# Side chains at the interface of a minibinder and LptB

The target is the bacterial lipopolysaccharide export system ATP-binding protein LptB.

Target sequence: MSVLLKVENATKTFGGVVANRNVSLEVNEGDIAGLIGPNGSGKTTLFNSIVGAHPIDSGSVQFEGQEISKLTVPVIARRGLVRTFQQTRIYAEMNCVENMRISAPDARSSVLSLLSGFSSQVDVRAEELLDFVGLASKRFLRAGSLSFGQQKLLEFAMALMSEPKLLLLDEPTAGVNPTLINGLIDRLVRANKELGVTLLVIEHNMRVIMNLAEHITCLAHGEVLAQGSPQEVRDNPIVVEAYLGASA

Starting minibinder: SRGLLRALERIARRIERLIREYRDAVRAGDKRKAYDVLLLLEGAIWHFDDLFSLFLMVAAEKIERGEDPLN

A model of the two together, with the target as the first chain:
Amino acid sequence: MSVLLKVENATKTFGGVVANRNVSLEVNEGDIAGLIGPNGSGKTTLFNSIVGAHPIDSGSVQFEGQEISKLTVPVIARRGLVRTFQQTRIYAEMNCVENMRISAPDARSSVLSLLSGFSSQVDVRAEELLDFVGLASKRFLRAGSLSFGQQKLLEFAMALMSEPKLLLLDEPTAGVNPTLINGLIDRLVRANKELGVTLLVIEHNMRVIMNLAEHITCLAHGEVLAQGSPQEVRDNPIVVEAYLGASA
Amino acid sequence: SRGLLRALERIARRIERLIREYRDAVRAGDKRKAYDVLLLLEGAIWHFDDLFSLFLMVAAEKIERGEDPLN
């Protein structure tokens, strides 16, 4: 197995507040990796540093063996490292196919591309990915009319339009009806196994991450608290204490 | 906290500049630059949101303790 993403001793501060301190983790190609911890533990800050939204203050981030910590979002995205938003970002007044077309890399460079139509290859890819996530029958429905869980599936399909090598997912199950979460987990696992997408997933719900990830890093107070298999992390009493919010 | 508020102001000015750069790139017909600026803008919004969440947490704690949220 090869290391696709390597974070070494990443530190990030905002106005004197330390959001991450000496955080290290690795993600192997073909894996589903988890990043967990309570709110305010530094998970989203780490994601934003990895994708180039803001630079780390010290340490390194390597993607495919190359340093990326000083590169910008568009450069990192062109190398195949992208993330989804923490909140669902669909265009509610457009249909599902239109949402997919906008997410194709070329569509973002020109308003005229949206008005003049798209290549048949973009439409084929959009149809395939909509079918993959179970939205083929709804492809012409207004995206805002989808259930919240279906909107999450659409956002996931939109992210796959760029054919990412590593996809960072920020709380993909947040706000999803608990009875529908397993369906979403199944789609993420299938994308990893069938489409070969490497995933790094932020979740605070242990049950979700136990059913999804093969290797977990737990953050607390901006630092790595534990790393290991889902079982090892779940059974770690320090993780249990931090995650359950120990007695007040 | 003043440091967090100043950081928010700097990011807000960067977002404003990126919006102008996008408009200029579109007017010039520079499709590659327009696309790159949109990605930079997305990153700046992620940066602002991350910092704003931290600012809200710090400010809320200070208000609960009867302290000045801007200090």
């Amino acid at each position: 197995m090869s290391v696709l993403l390597k974070v070494e001793n990443a530190t990030k501060t905002f106005g004197g507040v330390v959001a991450n301190r000496n955080v290290s983790l690795e993600v192997n190609e073909g894996d589903i990796a988890g990043l967990i911890g309570p709110n305010g533990s530094g998970k989203t800050t780490l994601f934003n540093s990895i994708v180039g939204a803001h630079p780390i203050d010290s340490g390194s981030v390597q993607f495919e063996g190359q340093e990326i910590s000083k590169l910008t979002v568009p450069v990192i995205a062109r190398r195949g490292l992208v993330r989804t938003f923490q909140q669902t970002r669909i265009y509610a007044e457009m249909n599902c196919v239109e949402n997919m077309r906008i997410s194709a890399p070329d569509a973002r460079s020109s308003v005229l591309s949206l008005l003049s139509g798209f290549s048949s290859q973009v439409d084929v890819r959009a149809e395939e990915l909509l079918d993959f996530v179970g939205l083929a029958s709804k492809r012409f429905l207004r995206a805002g009319s989808l259930s919240f869980g279906q909107q999450k599936l659409l956002e996931f399909a939109m992210a796959l339009m760029s054919e990412p090598k590593l996809l960072l997912l920020d709380e993909p199950t947040a706000g999803v009806n608990p009875t529908l979460i397993n369906g979403l987990i199944d789609r993420l696992v299938r994308a990893n196994k069938e489409l070969g997408v490497t995933l790094l997933v932020i979740e605070h719900n242990m049950r979700v991450i136990m059913n999804l990830a093969e290797h977990i890093t737990c953050l607390a107070h901006g630092e790595v608290l534990a790393q290991g298999s889902p079982q090892e992390v779940r059974d770690n009493p320090i993780v249990v204490e931090a995650y359950l919010g120990a007695s007040a | 906290s003043r440091g967090l508020l100043r950081a928010l102001e700097r990011i807000a000015r960067r977002i404003e500049r990126l919006i102008r750069e996008y408009r200029d790139a579109v007017r010039a017909g520079d499709k590659r630059k327009a696309y790159d600026v949109l990605l930079l803008l997305e990153g700046a919004i992620w940066h602002f949101d991350d910092l704003f969440s931290l600012f809200l947490m710090v400010a809320a704690e200070k208000i609960e303790r009867g302290e000045d949220p801007l200090n």

Every structure and binding outcome described here comes from computational prediction, not from measurement.

## 1. Candidate L40Y

Leu40, in the binder's second helix, becomes a larger, aromatic tyrosine. The starting design cannot be placed reliably on LptB, so the leucine has no assignable partners.

Benchmarked against the start, L40Y ranks lower for predicted binding. Its placement is also uncertain, so contacts cannot explain the loss. The start remains the working design.

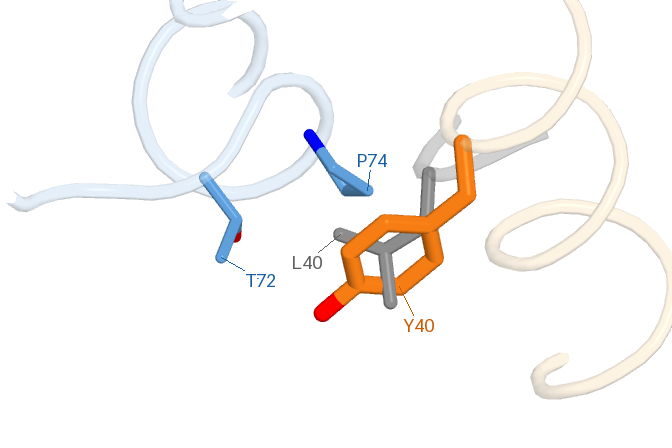
L40Y near target Thr72 and Pro74, with the old side chain in gray, the new one in orange and target residues in blue. The close-ups each come from a single predicted structure, whose polar contacts are dashed; some don't hold up in repeat predictions, and the text doesn't count them.

## 2. Candidate D50N

Binder Asp50, in helix 2 and likewise without assignable partners, becomes asparagine, which has a similar shape but no charge.

Where D50N is made, predicted affinity slips. No dependable binding mode emerges to show why, and the aspartate stays.

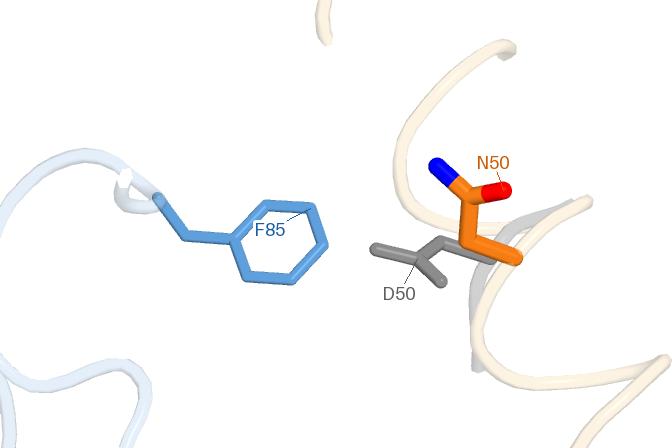
D50N near target Phe85, with the old binder superimposed on the new pose.

## 3. Candidate L54Y

Tyrosine replaces binder Leu54, another helix 2 residue whose contacts are undefined.

For predicted binding, L54Y is highly beneficial. The binder now takes a definite position, with its Tyr54 resting against Phe14, Val17 and Ala19 on the target's strands. A broad ring probably covers this hydrophobic patch better than leucine can, helping to anchor the helix. L54Y enters the working design.

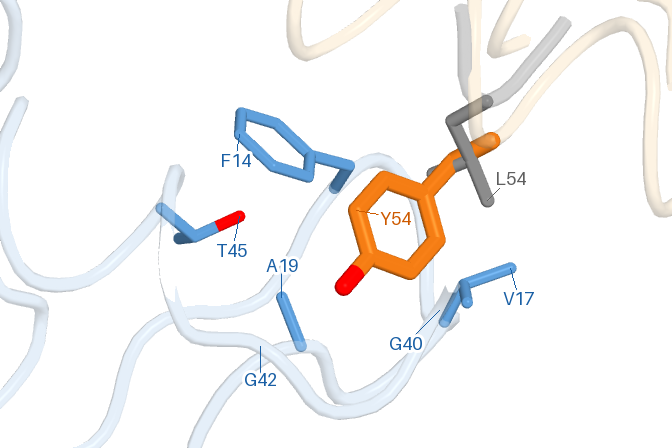
L54Y among target Phe14, Val17, Ala19 and their neighbors.

## 4. Candidate D36P with E42K

In helix 2, binder Asp36 becomes proline and Glu42 becomes lysine. The aspartate lies against target Pro74 and forms a salt bridge with target Arg78, while the glutamate contacts target Phe85.

Against the working design, this pair ranks far lower for predicted binding and is dropped. The binder no longer docks reliably. Proline removes the salt bridge and tends to disrupt helices, while lysine reverses a charge, so either mutation could be responsible.

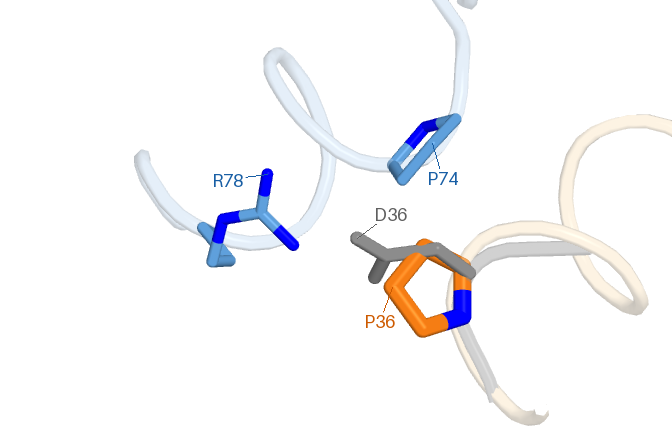
D36P beside target Pro74 and Arg78, with the variant overlaid on the earlier pose.

## 5. Candidate A7E with D49E

Binder Ala7 in helix 1 and Asp49 in helix 2 both become glutamate. Neither original residue makes a lasting contact with LptB.

With both mutations made, modelled affinity climbs. Neither glutamate touches the target consistently, so the contacts do not explain the gain. Glutamate favors helices more than aspartate does, which might help at position 49, but the two effects are not separated. Both mutations are carried forward.

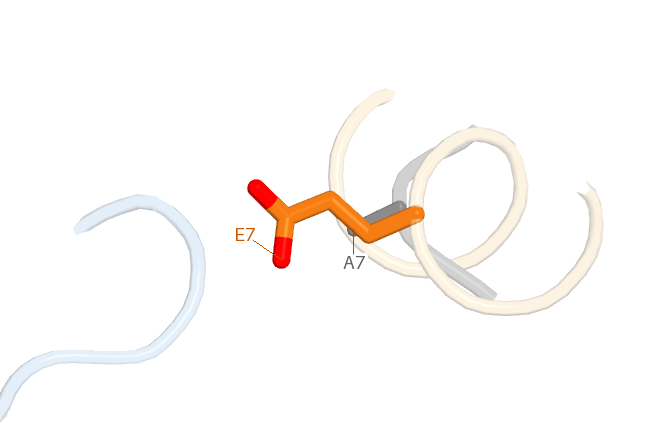
A7E, with no target residue close enough to be drawn.

## 6. Candidate W46Y with H47Q

Binder Trp46 becomes tyrosine and its helix 2 neighbor His47 becomes glutamine. The tryptophan nestles among target Val51, Ala53, Arg83 and Phe85, and the histidine meets target His54.

For computed binding, the pair is very harmful, and it is set aside. The complex loses its defined arrangement. Tyrosine may be too small for the space that tryptophan fills, although losing the histidine contact could also matter.

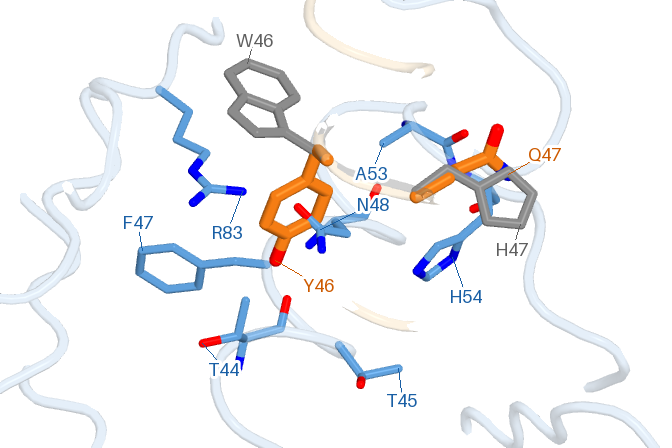
W46Y and H47Q overlaid on the earlier pose, near target Asn48, Ala53, His54 and Arg83.

## 7. Candidate E42I with D50E

Binder Glu42, which now only grazes target Phe85, becomes isoleucine, and binder Asp50 becomes glutamate. The aspartate sits against target Phe14 and Thr45 and hydrogen-bonds to target Thr45, Asn48 and His54.

Compared with the working design, this candidate ranks far lower for predicted binding. It has no trustworthy placement and is not kept. An extra methylene could push the carboxylate at position 50 past its hydrogen-bond partners, though this pair alone cannot assign the blame.

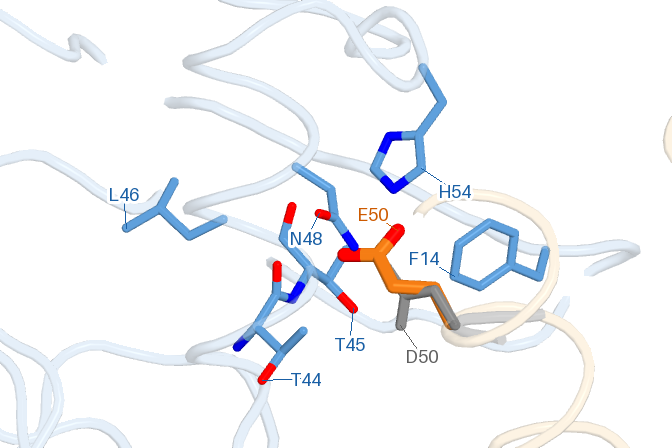
D50E overlaid on the earlier pose, among target Phe14, Thr45, Asn48 and His54.

## 8. Candidate W46F with H47S

Phenylalanine replaces binder Trp46, which contacts target Val51, Ala53, Arg83 and Phe85. Serine replaces binder His47, the partner of target His54.

With these mutations, expected affinity falls steeply, so both original residues stay. The binder finds no settled position. As in candidate 6, a smaller ring at position 46 comes with the loss of histidine at 47, suggesting that at least one of the original side chains provides important packing.

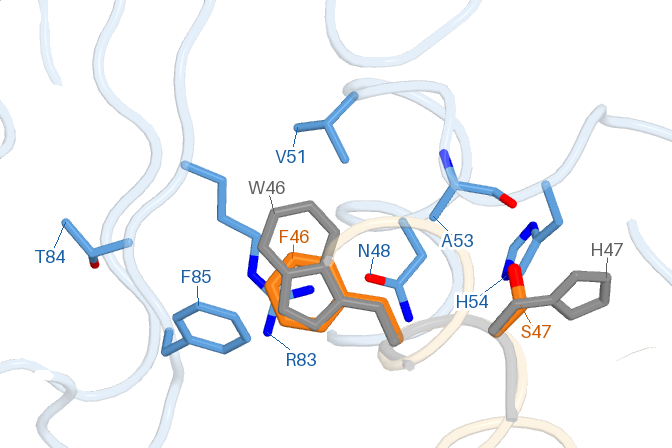
W46F and H47S overlaid on the earlier pose, near target Val51, Ala53, His54, Arg83 and Phe85.

## 9. Candidate L51Y with Y54W

Two helix 2 side chains grow. Binder Leu51, which touches target Phe14, becomes tyrosine, and binder Tyr54, which covers target Phe14, Val17 and Ala19, becomes tryptophan.

For predicted binding, the combination is harmful and is not adopted. Both new residues keep the old partners, and binder Trp54 also reaches target Gly40 and hydrogen-bonds to target Thr45. The contacts therefore do not explain the loss, though two enlarged side chains may crowd target Phe14. More contacts need not mean a better design.

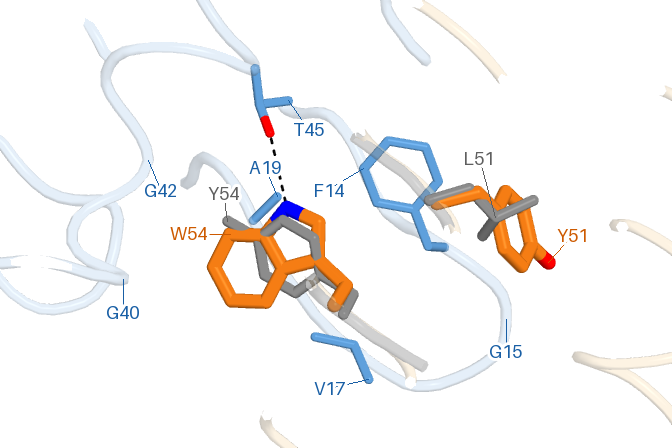
Y54W and L51Y near target Phe14, Val17, Ala19, Gly40 and Thr45.

## 10. Candidate E42I with D50N

Binder Glu42, lightly touching target Phe85, becomes isoleucine. Binder Asp50, hydrogen-bonded to target Thr45, Asn48 and His54, becomes asparagine.

Benchmarked against the working design, the variant ranks far lower for computed binding. Its position becomes uncertain, and it is discarded. Asparagine removes the charge and exchanges an acceptor oxygen for a donor group, which may not suit this polar site. That reading agrees with candidate 2, although here the mutation is not isolated.

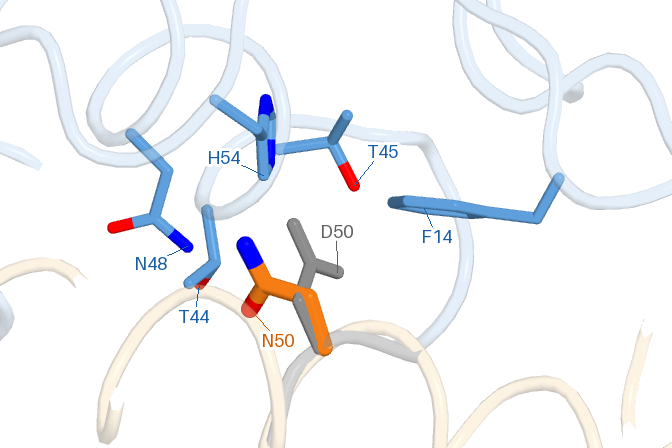
D50N overlaid on the earlier pose, beside target Phe14, Thr45, Asn48 and His54.

## 11. Candidate Y54N with M57E

Binder Tyr54, lying across target Phe14, Val17 and Ala19, becomes asparagine. Farther along helix 2, Met57, which brushes target Val17, becomes glutamate.

Where these mutations are made, predicted affinity slips, and the working design stands. Binder Asn54 reaches only target Phe14, and binder Glu57 has no persistent partner. Reduced coverage of the hydrophobic patch is a plausible cause. A salt bridge appears between binder Glu42 and target Arg89 but apparently does not compensate.

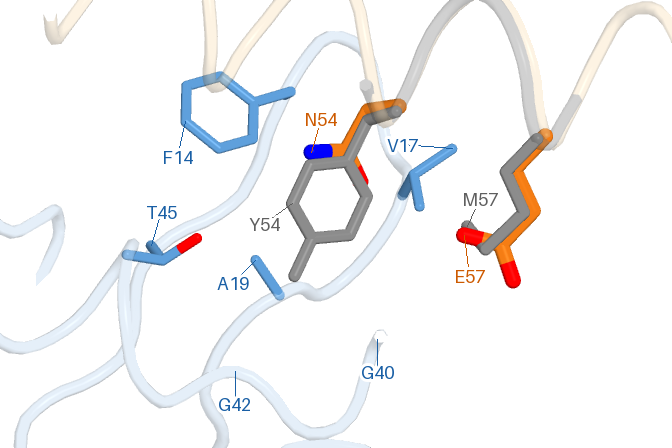
Y54N and M57E with target Phe14, Val17, Ala19 and nearby residues.

## 12. Candidate E42I

Binder Glu42, in marginal contact with target Phe85, becomes isoleucine with no accompanying mutation.

For modelled binding, E42I is beneficial, and it joins the working design. The isoleucine packs against target Phe85, whose ring probably suits a hydrocarbon neighbor better than a carboxylate. This result also points to the mutations of binder Asp50 as the likely cause of the large losses in candidates 7 and 10.

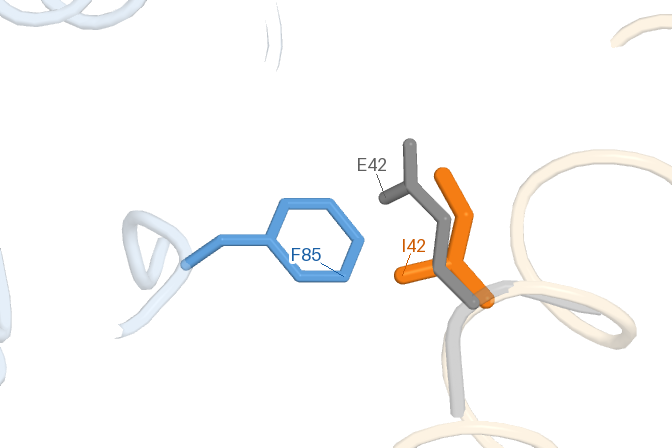
E42I beside target Phe85.

## 13. Candidate D36L with E49P

Binder Asp36, which touches target Pro74 and pairs with target Arg78, becomes leucine. Binder Glu49, which has no regular target partner, becomes proline.

Set against the working design, this candidate ranks far lower for predicted binding and is dropped. No reliable docking remains. Leucine cannot form the salt bridge, and proline within helix 2 removes a backbone hydrogen bond and may bend the binding face. Either could account for the loss.

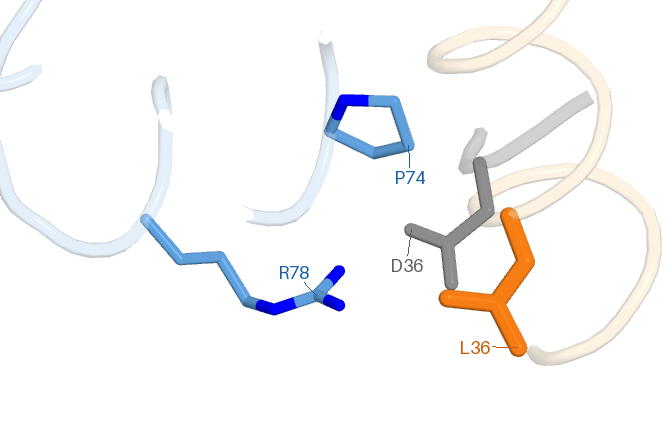
D36L overlaid on the earlier pose, next to target Pro74 and Arg78.

## 14. Candidate L39D

Binder Leu39, a helix 2 residue resting on target Pro74, becomes aspartate.

With L39D, computed affinity drops sharply, so the leucine stays. The binder can no longer be positioned with confidence. The target's proline ring offers a nonpolar surface, and a carboxylate placed there would probably shed water without gaining a polar partner.

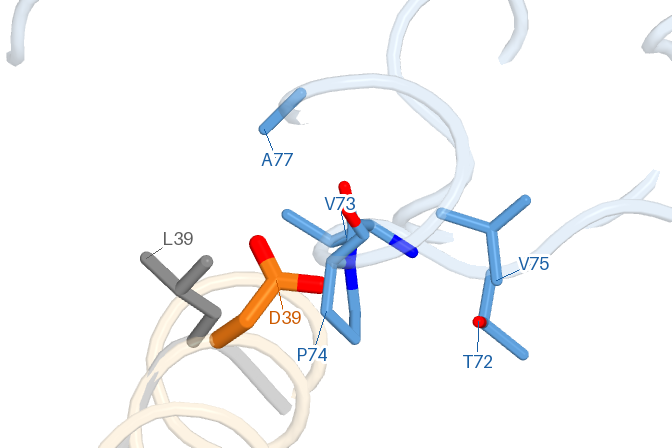
L39D overlaid on the earlier pose, near target Val73, Pro74 and Ala77.

## 15. Candidate W46M

Flexible methionine replaces binder Trp46, the ring system lodged among target Val51, Ala53, Arg83 and Phe85.

For predicted binding, W46M is severely harmful and is not kept. The binder adopts a different pose, in which its Met46 touches target Pro74 instead. This single mutation suggests that the broad, rigid indole helps set the binder's orientation, an inference that also fits the tyrosine and phenylalanine variants.

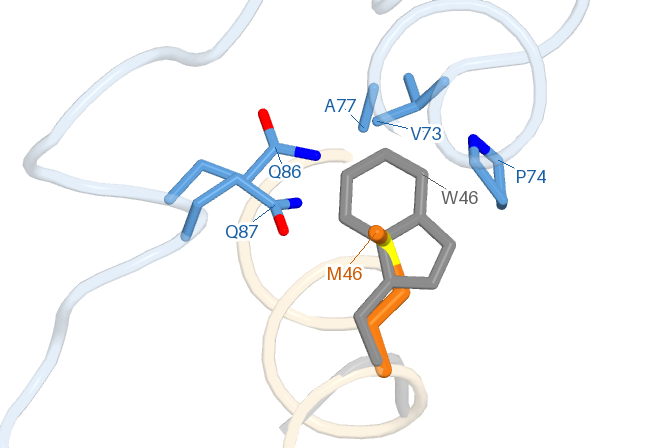
W46M near target Val73, Pro74, Ala77, Gln86 and Gln87, with the old binder superimposed on the new pose.

## 16. Candidate Y35N with L51V

In helix 2, binder Tyr35, which has no stable target contact, becomes asparagine. Binder Leu51, against target Phe14, shortens to valine.

Benchmarked against the working design, the pair ranks higher for predicted binding, and both mutations are carried forward. Binder Asn35 has no steady partner, while Val51 keeps the contact with target Phe14. Helix 1 also gains contacts: binder Leu4 meets target Val17, and binder Glu7 meets target Phe14 and Gly15. The smaller valine may let that helix approach, but neither mutation is tested alone.

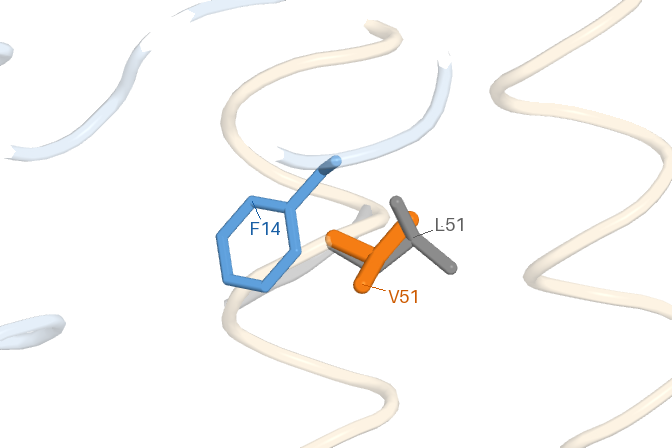
L51V beside target Phe14.

## 17. Candidate L39M with V58L

Binder Leu39, on target Pro74, becomes methionine. Binder Val58, in helix 2 and just within reach of target Val17, becomes leucine.

Where both are made, expected affinity plunges, and neither is retained. The complex has no dependable geometry, even though both side chains remain hydrophobic. Shape may matter at position 39, or added bulk at 58 may interfere, and the pair cannot distinguish these possibilities.

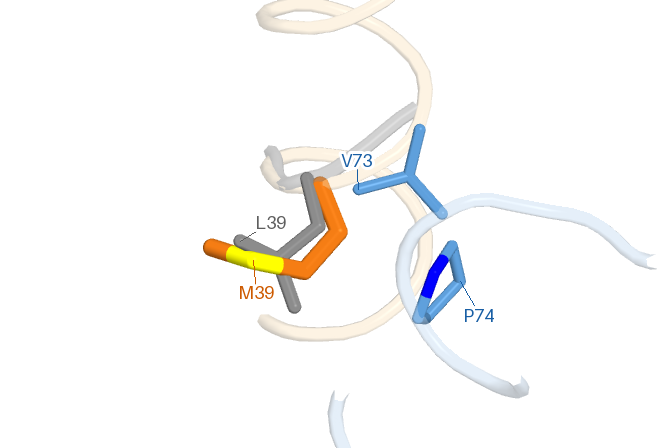
L39M overlaid on the earlier pose, by target Val73 and Pro74.

## 18. Candidate D36L

Binder Asp36, which contacts target Pro74 and forms the salt bridge with target Arg78, becomes leucine on its own.

For modelled binding, D36L is very harmful, and the aspartate stays. The binder loses its well-defined placement with no proline involved, unlike in candidates 4 and 13. All three remove the charge facing target Arg78, which suggests that this salt bridge is an important anchor.

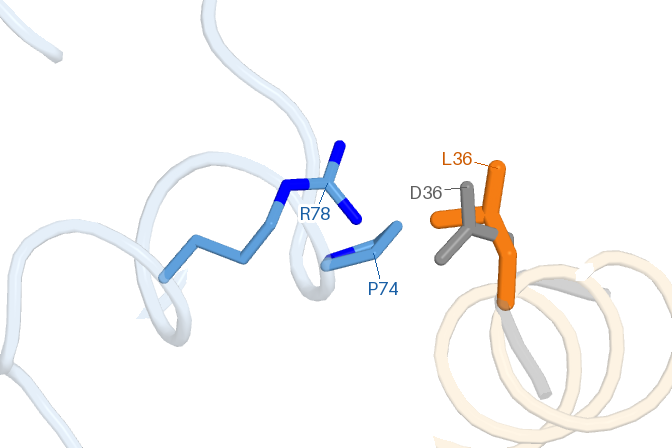
D36L with target Pro74 and Arg78, the variant overlaid on the earlier pose.

## What the predictions favor against LptB

The best design overall is candidate 16, which carries A7E, Y35N, E42I, D49E, L51V and L54Y. It ranks far above the start for predicted binding, and its interface is modelled with confidence.

Final sequence: SRGLLRELERIARRIERLIREYRDAVRAGDKRKANDVLLLLIGAIWHFEDVFSYFLMVAAEKIERGEDPLN

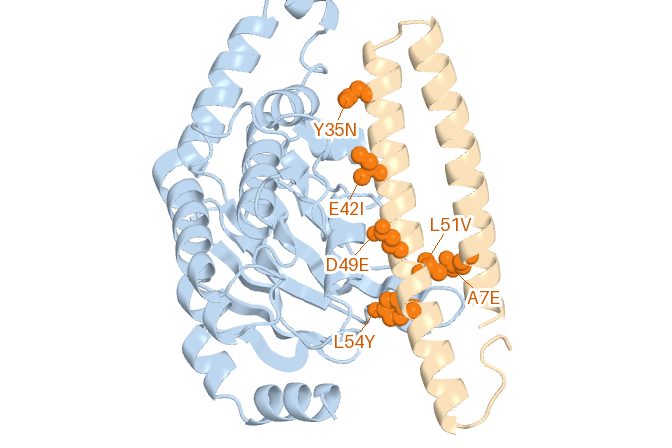
The final complex, with the target in pale blue, the binder in pale orange and side chains that differ from the start as orange spheres.

Helix 2 carries most of the interface. Toward one end, the predictions favor aspartate at binder position 36 to pair with target Arg78, and leucine at 39 against target Pro74. Binder Leu40 adds packing on target Thr72 and Pro74. Binder Arg32 sits near the like charge of target Arg78, a possible liability that no candidate tests.

In the middle, they favor nonpolar isoleucine at 42 against target Phe85, and tryptophan at 46 among target Val51, Ala53, Arg83 and Phe85. Position 50 appears to need aspartate's short reach and charge for its hydrogen bonds to target Thr45, Asn48 and His54. Binder His47 also touches target His54, though its own contribution is never isolated.

Toward the other end, they favor tyrosine at 54 over target Phe14, Val17 and Ala19. Binder Val51, Leu4 and Glu7 gather around the same phenylalanine, and the glutamate hydrogen-bonds to the backbone of target Gly15.

The predictions disfavor replacing either interface aspartate, putting a negative charge at 39 or shrinking the side chain at 46. Paired mutations also caution against proline in helix 2, extra bulk at 51 and 54, polar replacements at 54 and 57, and even conservative swaps at 39 and 58.